Scientist: Which surface does this antibody Fv cover on its target, a putative transcriptional regulator from Clostridioides difficile?

The target sequence: MNYNLIKVIFSLFKKKSGYTFTNFLNKVRVEKSKKYILKKNLSILDVAVLIGFNSQNYYSIIFKKFNNFTPIEYKNIYN

The starting Fv: VH: QVQLQESGPGLVKPSETLSLTCTVSGFLDPKYGYHWVRQAPGKGLEWLGVIVASGGAGYNTPFTSRLTISVDTSKNQFSLKLSSVTAADTAVYYCARPEDRAFFHWGQGTLVTVSS VL: EIVLTQSPDFQSVTPKEKVTITCRASQSVDDDLHWYQQKPDQSPKLLIKHASELMSGIPSRFSGSGSGTDFTLTINSLEAEDAATYYCQQAEDLPFTFGQGTKLEIK

This is the structural model for those sequences.
Amino acid sequence: MNYNLIKVIFSLFKKKSGYTFTNFLNKVRVEKSKKYILKKNLSILDVAVLIGFNSQNYYSIIFKKFNNFTPIEYKNIYN
Amino acid sequence: QVQLQESGPGLVKPSETLSLTCTVSGFLDPKYGYHWVRQAPGKGLEWLGVIVASGGAGYNTPFTSRLTISVDTSKNQFSLKLSSVTAADTAVYYCARPEDRAFFHWGQGTLVTVSS
Amino acid sequence: EIVLTQSPDFQSVTPKEKVTITCRASQSVDDDLHWYQQKPDQSPKLLIKHASELMSGIPSRFSGSGSGTDFTLTINSLEAEDAATYYCQQAEDLPFTFGQGTKLEIK
Repeated sequence: MNYNLIKVIFSLFKKKSGYTFTNFLNKVRVEKSKKYILKKNLSILDVAVLIGFNSQNYYSIIFKKFNNFTPIEYKNIYN
Repeated sequence: QVQLQESGPGLVKPSETLSLTCTVSGFLDPKYGYHWVRQAPGKGLEWLGVIVASGGAGYNTPFTSRLTISVDTSKNQFSLKLSSVTAADTAVYYCARPEDRAFFHWGQGTLVTVSS
Repeated sequence: EIVLTQSPDFQSVTPKEKVTITCRASQSVDDDLHWYQQKPDQSPKLLIKHASELMSGIPSRFSGSGSGTDFTLTINSLEAEDAATYYCQQAEDLPFTFGQGTKLEIK
């Protein structure tokens, strides 16, 4: 595997998109998670695991970064 | 049964800041979002934004640079500040709270006129 | 952003006739589509939630149907008191959005 080529690809991704690859992946995961947050029988931990986050706490921080709400606060907007 | 009531100046000069407060009966329940909706004369309803009791707020895209929604839980109030107003911001402003995802609870609305 | 397009914008209707108002969403809102009635100088009033669930105290002549992108509000036998503006609204995704409104008048 060409490690230097991967670094160039990630750098170009950031330059063209305005996001690091990890940050973009996190944005997509958070956006997809919104429908699952509203399901009655899923906890926020369940949603974090389903979407591929390592922990509920990290998921909540990233969700708030992009949406200005924690996942539970987002759910509460709809109650 | 929750009740919502808007208050604030009915007249604001262009380029200044429109400031309104919604008083909520009982307490600001952290299980709900508290919303602002407006309606220009003869026009439709426009969702402006939402706040939760913890202070997290979200805004409709056109307003992200001019609109601030804040909360004062000790007074059971949430507030709207819209900066740099023009005649296009003349509207009836409503506060609202959903129940089961639909806006069941509305204040009576307050007309704010932007005029020199 | 999800755009809701109502049809018609305006309708003048004879009492006792059936009225149909449509709302089309630019993308699926599942059943998170709600209908409001607004009379002059009044706050909006929730009529129907989740496309078809009639709110308590709303006359049974009102009904709603649809899911996904195409929704309908029906007034089976129009009463004079039903003269108002009607809005659909989606709560599937932020920002919440309203249709442009349908004004009903009595002939």

Colleague: It covers a mostly helical patch near the C-terminus, where F69, Y74, I77 and Y78 offer nonpolar surface and N68, E73, N76 and N79 offer hydrogen bonds. All the structures and binding outcomes here are computed, not measured. Antibody residues carry H: or L: for the heavy or light chain, and target residues have no prefix. Numbering is sequential along each chain.

Scientist: What does S to R at position H:54, in CDR-H2, do?

Colleague: It is expected to reduce affinity. H:S54 hydrogen-bonds to E73, whereas arginine only grazes it. Opposite charges look attractive, but the long side chain probably cannot place its tip where the short hydroxyl sits. The starting design remains the incumbent.

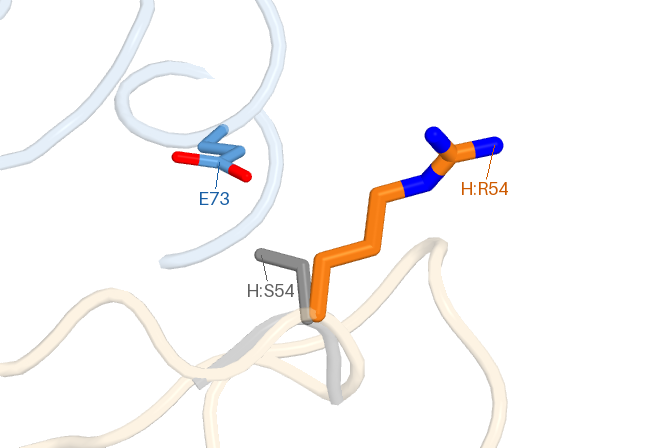
S to R at H:54 beside E73, with the old side chain gray, the new one orange and target residues blue. Each close-up shows one of several predicted models, with close polar atoms joined by dashes; only those that persist from model to model count as bonds in the text.

Scientist: And G to R at position H:33, in CDR-H1, with L to Y at position L:94, in CDR-L3?

Colleague: Predicted binding is far weaker. In the incumbent, H:G33 makes a backbone-to-backbone hydrogen bond with N76, and L:L94 rests against Y74. The variant cannot be placed reliably on the target. Either larger residue might crowd the interface, but their effects are not separated.

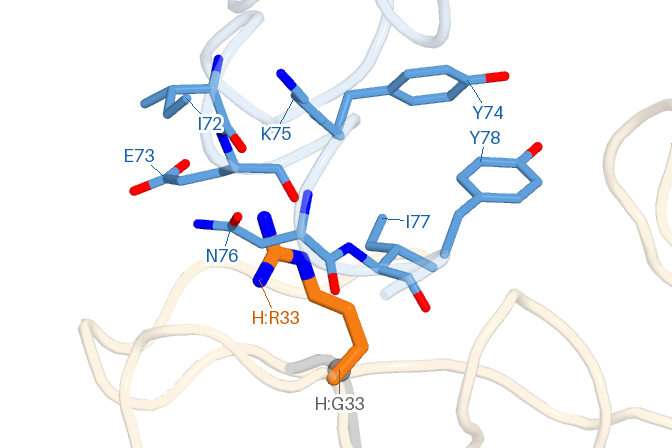
G to R at H:33, overlaid on the incumbent's pose, with target residues I72 through Y78.

Scientist: How about G to Y at position H:56, in CDR-H2, plus L to W at position L:94?

Colleague: That gives a large predicted loss. H:G56 lies at the fringe of N68 and F69, while L:L94 meets Y74. With bulky rings at both positions, no dependable binding arrangement emerges, so crowding is only a guess.

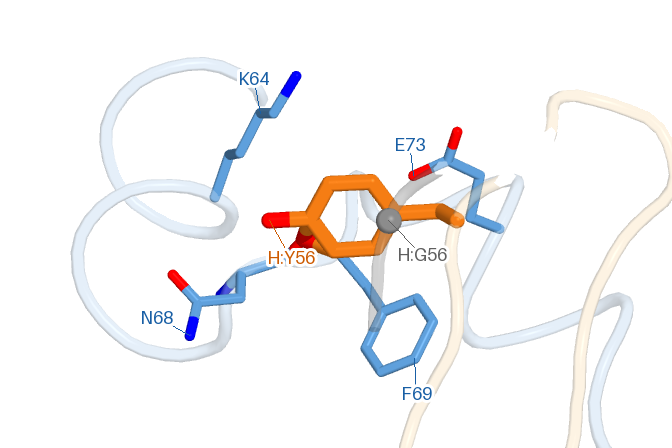
G to Y at H:56, with K64, N68, F69 and E73.

Scientist: What about G to Y at position H:33 alone?

Colleague: It underperforms badly in silico, and its placement is uncertain. Here a single mutation is responsible. Having no side chain, glycine probably lets the loop approach N76 closely enough for the backbone bond, and a ring would obstruct that approach.

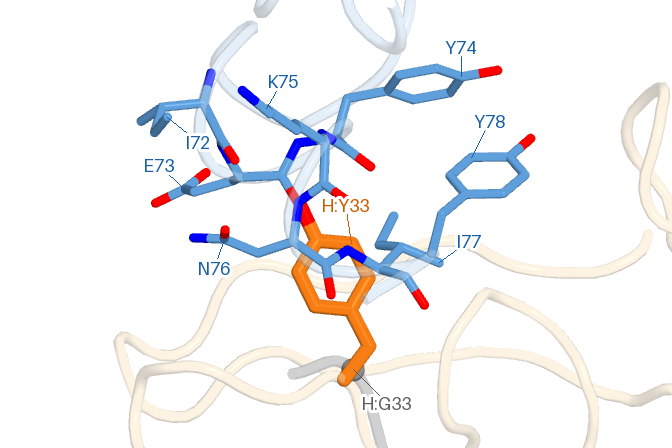
G to Y at H:33, overlaid on the incumbent's pose, with target residues I72 through Y78.

Scientist: And G to I at position H:56?

Colleague: This mutation is expected to reduce affinity sharply. The glycine's light contact with N68 and F69 gives way to a complex too uncertain to interpret. Isoleucine branches right beside the backbone and has no polar group, which may suit neither the loop nor its polar neighbours.

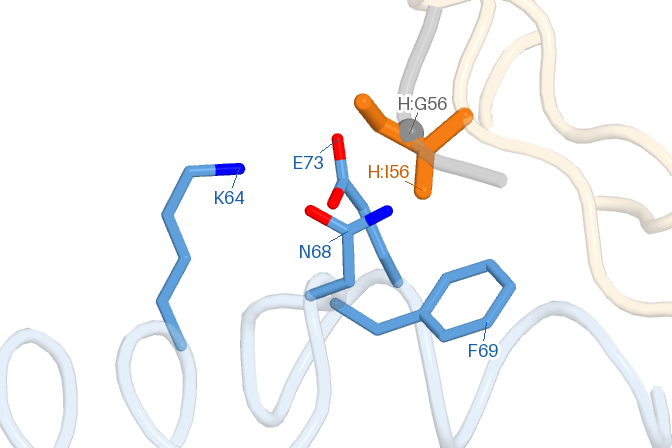
G to I at H:56, near K64, N68, F69 and E73.

Scientist: What happens with G to S at position H:56?

Colleague: Predicted binding is stronger, and this variant becomes the incumbent. Where glycine hardly reached the target, serine hydrogen-bonds to K64, E73 and the backbone of N68, and lies against F69. The contact between L:L94 and Y74 is lost. A hydroxyl can both donate and accept hydrogen bonds, and serine seems small enough to deliver one where isoleucine fits poorly.

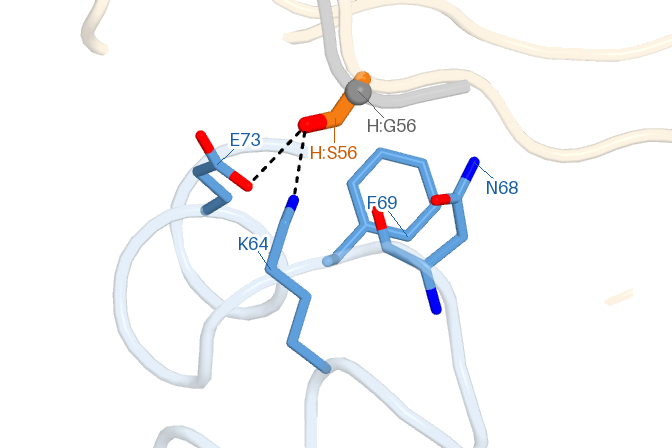
G to S at H:56, among K64, N68, F69 and E73.

Scientist: On that background, what of V to F at position H:50, in CDR-H2, with R to Y at position H:101, in CDR-H3?

Colleague: Together they bring a large predicted loss. H:F50 keeps the contact with I77 and adds F69. H:Y101 retains arginine's packing and backbone bond with Y78, and also meets L38 and bonds to its backbone. Elsewhere, H:G33 gains a bond with N79 and H:P98 reaches Y78. However, H:S56 loses its bonds to K64 and E73, and the H:A57 backbone releases N68. The rings may shift the antibody, gaining contacts at the expense of the CDR-H2 polar network.

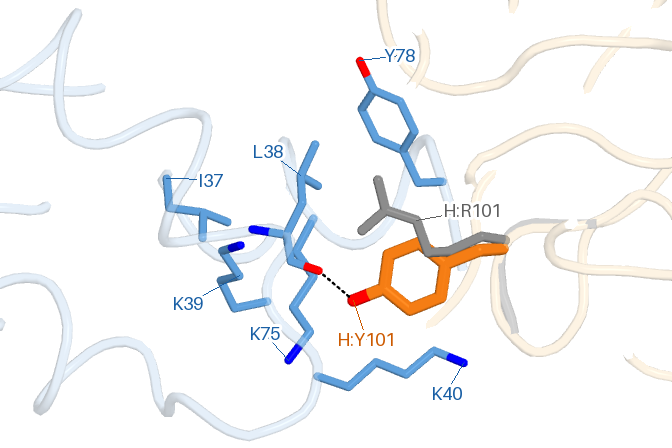
R to Y at H:101, with the incumbent overlaid on the variant's pose, near L38, K39, K75 and Y78.

Scientist: How does G to K at position H:33 fare?

Colleague: It falls far below the incumbent in silico. The glycine's backbone bond with N76 is replaced by no trustworthy geometry at all. Flexible lysine fares like tyrosine, which suggests a lack of room whatever the chemistry.

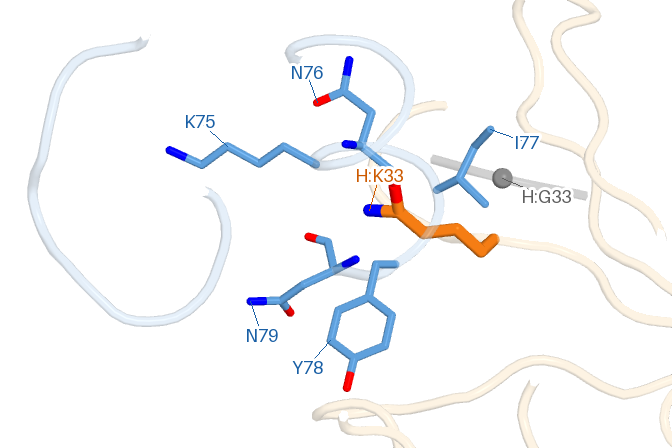
G to K at H:33, beside target residues K75 through N79.

Scientist: In CDR-L3, what about A to T at position L:91 with E to Y at position L:92?

Colleague: The pair is expected to enhance affinity, and both join H:S56 in the incumbent. Both positions only skim Y78 before and after, and L:Y92 also brushes K35. L:F96 gains contact with I77, while the backbone bonds from H:G33 to N76, H:A57 to N68 and H:R101 to Y78 disappear. The antibody may settle differently, but these contacts do not explain the gain, and neither mutation can take sole credit.

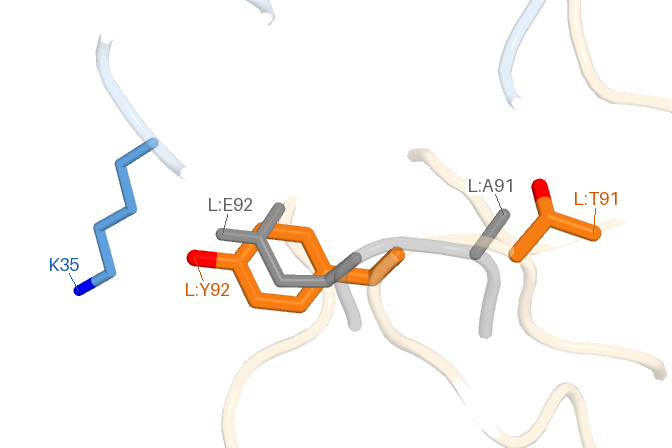
E to Y at L:92 and A to T at L:91, with K35.

Scientist: And F to W at position L:96, in the same loop?

Colleague: Predicted binding is about the same, so the incumbent stays. Both rings sit against I77 and Y78, and tryptophan adds a hydrogen bond to Y78. That bond may merely repay the cost of taking polar groups out of water.

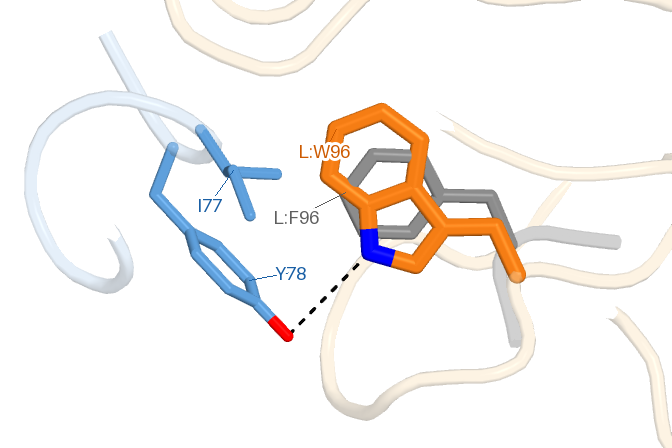
F to W at L:96, with I77 and Y78.

Scientist: What does Y to F at position L:92 change?

Colleague: It is essentially neutral in silico, and tyrosine is kept. Phenylalanine still skims Y78 but leaves K35, while L:L94 picks up I77. The hydroxyl at L:92 therefore appears dispensable.

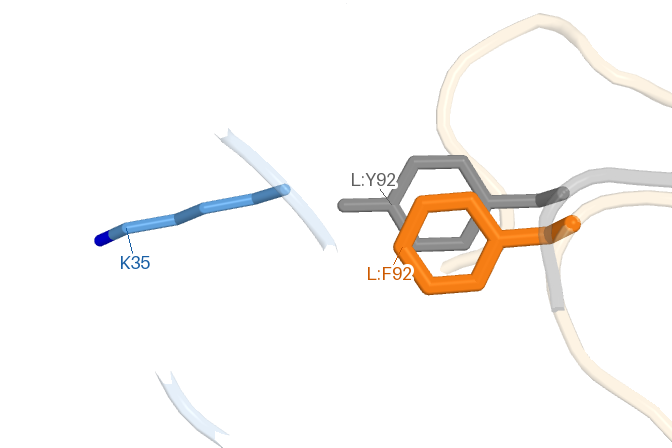
Y to F at L:92, with K35.

Scientist: How about V to Y at position H:50 with L to Y at position L:94?

Colleague: Affinity is expected to drop steeply. In the incumbent, H:V50 contacts I77 and the L:L94 backbone hydrogen-bonds to Y78. The variant has no reliable docking geometry. These aliphatic sites may lack space for rings, though either mutation could be responsible.

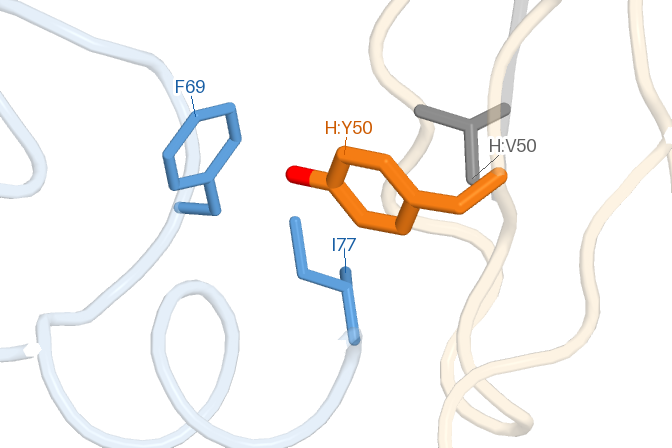
V to Y at H:50, with F69 and I77.

Scientist: And P to D at position H:30, in CDR-H1, with A to S at position H:57, in CDR-H2?

Colleague: There is no clear predicted gain or loss, and neither is carried forward. H:30 bonds to N76 through its backbone with either residue. H:S57 makes a backbone bond to N68, where alanine only brushed N68 and F69. Main-chain contacts plausibly leave some freedom in the side chain.

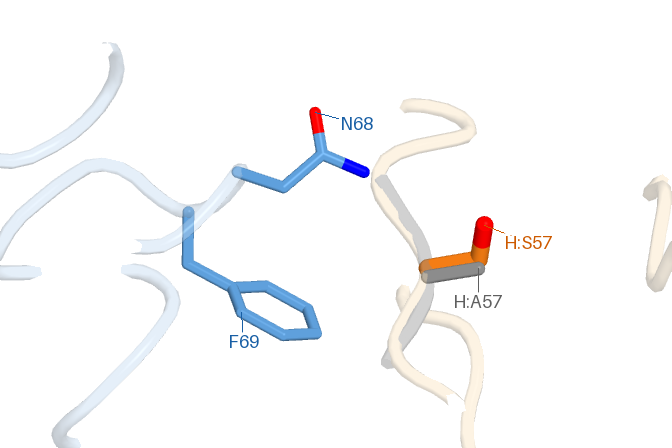
A to S at H:57, with N68 and F69.

Scientist: What of P to Q at position H:30 with R to N at position H:101?

Colleague: It roughly matches the incumbent in silico and does not replace it. H:Q30 keeps the backbone bond to N76. H:N101, like arginine, lies against Y78 and bonds backbone to backbone with N79. Arginine's charge and length seem unnecessary for that role.

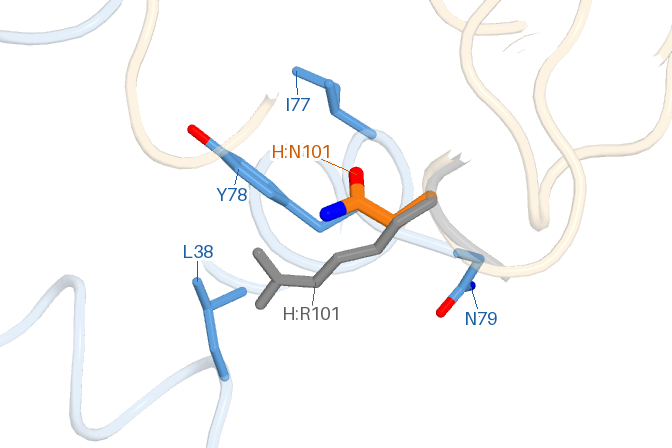
R to N at H:101, with L38, I77, Y78 and N79.

Scientist: Within CDR-H2, what about V to Y at position H:50 with G to H at position H:58?

Colleague: Predicted binding is much weaker. H:V50 meets I77 and H:G58 just reaches F69, but the variant's position is too uncertain to assign new contacts. Every variant with a ring at H:50 does poorly, hinting at limited room, although each carries another mutation.

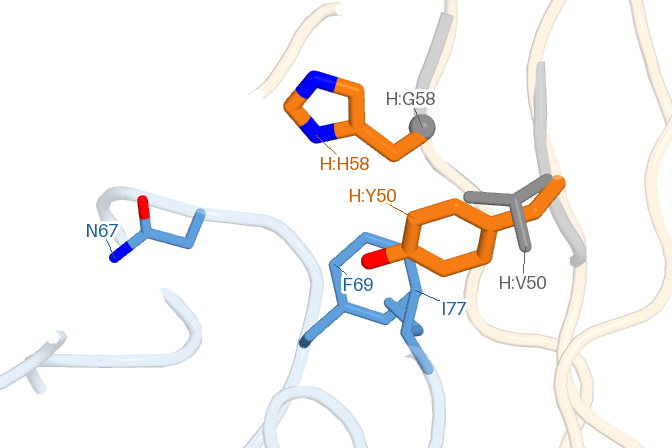
V to Y at H:50 and G to H at H:58, overlaid on the incumbent's pose, with N67, F69 and I77.

Scientist: In CDR-H1, what about Y to R at position H:32 with H to Y at position H:35?

Colleague: That variant underperforms in silico. H:Y32 lies against N79, whereas arginine only grazes N76 and N79. H:Y35 bonds to the backbone of I77, a residue the histidine scarcely reached. Meanwhile H:R101 loses its backbone bond with N79, and L:F96 loses I77. The new bond apparently does not cover those losses.

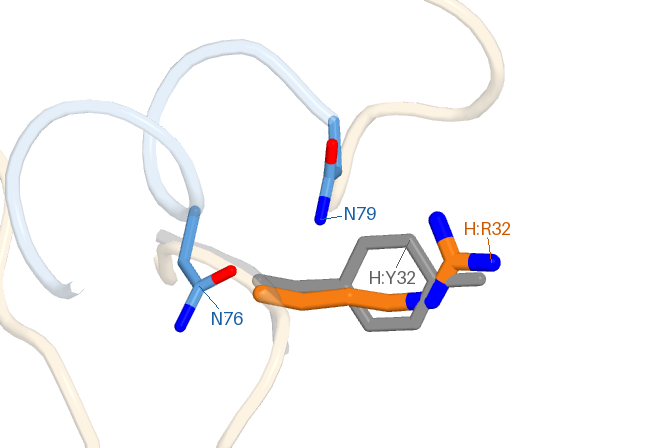
Y to R at H:32, with N76 and N79.

Scientist: And Y to T at position H:32 with G to F at position H:58?

Colleague: The predicted loss is large. H:T32 trades the ring's packing on N79 for a bond to its backbone, and H:F58 presses on F69, which glycine hardly met. Backbone bonds from H:G33 to N76 and H:A57 to N68 return, and H:P98 contacts N79, while H:R101 loses its bond there. So much is gained that the contacts do not account for the outcome.

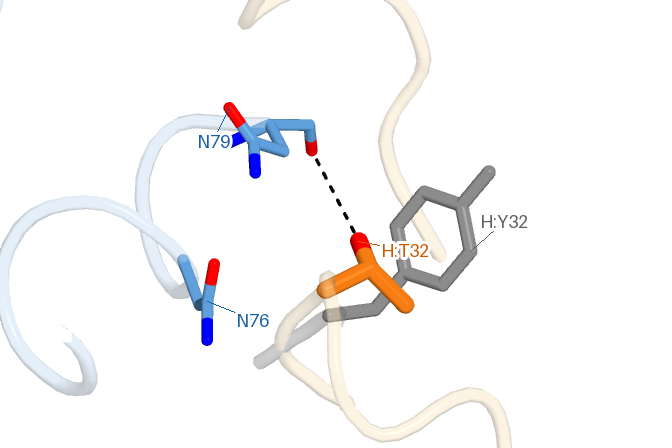
Y to T at H:32, with N76 and N79.

Scientist: Which design ranks highest overall?

Colleague: The one carrying G to S at position H:56, A to T at position L:91 and E to Y at position L:92. Its predicted binding is far stronger than the starting design's, and its interface is modelled with confidence.

Its sequence: VH: QVQLQESGPGLVKPSETLSLTCTVSGFLDPKYGYHWVRQAPGKGLEWLGVIVASGSAGYNTPFTSRLTISVDTSKNQFSLKLSSVTAADTAVYYCARPEDRAFFHWGQGTLVTVSS VL: EIVLTQSPDFQSVTPKEKVTITCRASQSVDDDLHWYQQKPDQSPKLLIKHASELMSGIPSRFSGSGSGTDFTLTINSLEAEDAATYYCQQTYDLPFTFGQGTKLEIK

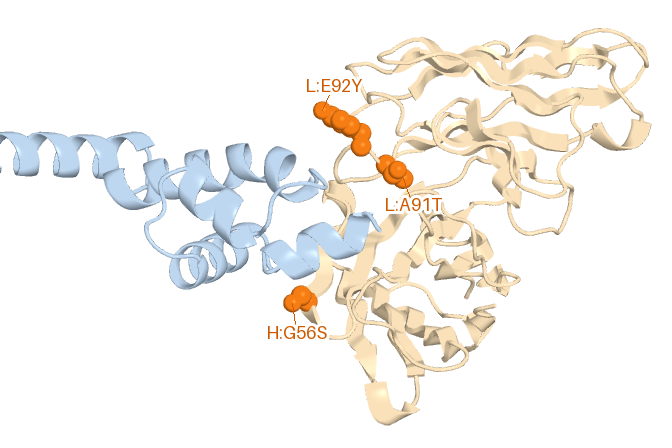
The whole final complex, with the target pale blue, the binder pale orange and side chains that differ from the start as orange spheres.

Scientist: So what does this target want from a binder?

Colleague: The predictions favor small hydroxyl side chains facing its polar patch: H:S54 for E73, and H:S56 for K64, E73 and the N68 backbone. They favor compact valines at H:50 and H:52 against I77 and F69, an aromatic at L:96 over I77 and Y78, and probably tyrosine at H:32 beside N79. Threonine at L:91 with tyrosine or phenylalanine at L:92 is favored as a combination.

Backbone bonds from H:30, H:31, H:101 and L:94 hold the target's C-terminal end, and H:30 and H:101 tolerate some polar replacements. The predictions argue against large residues in place of H:G33, arginine at H:54 and bulky hydrophobes at H:56. Rings at H:50, H:58 and L:94 also look unfavorable, though that evidence comes only from paired mutations.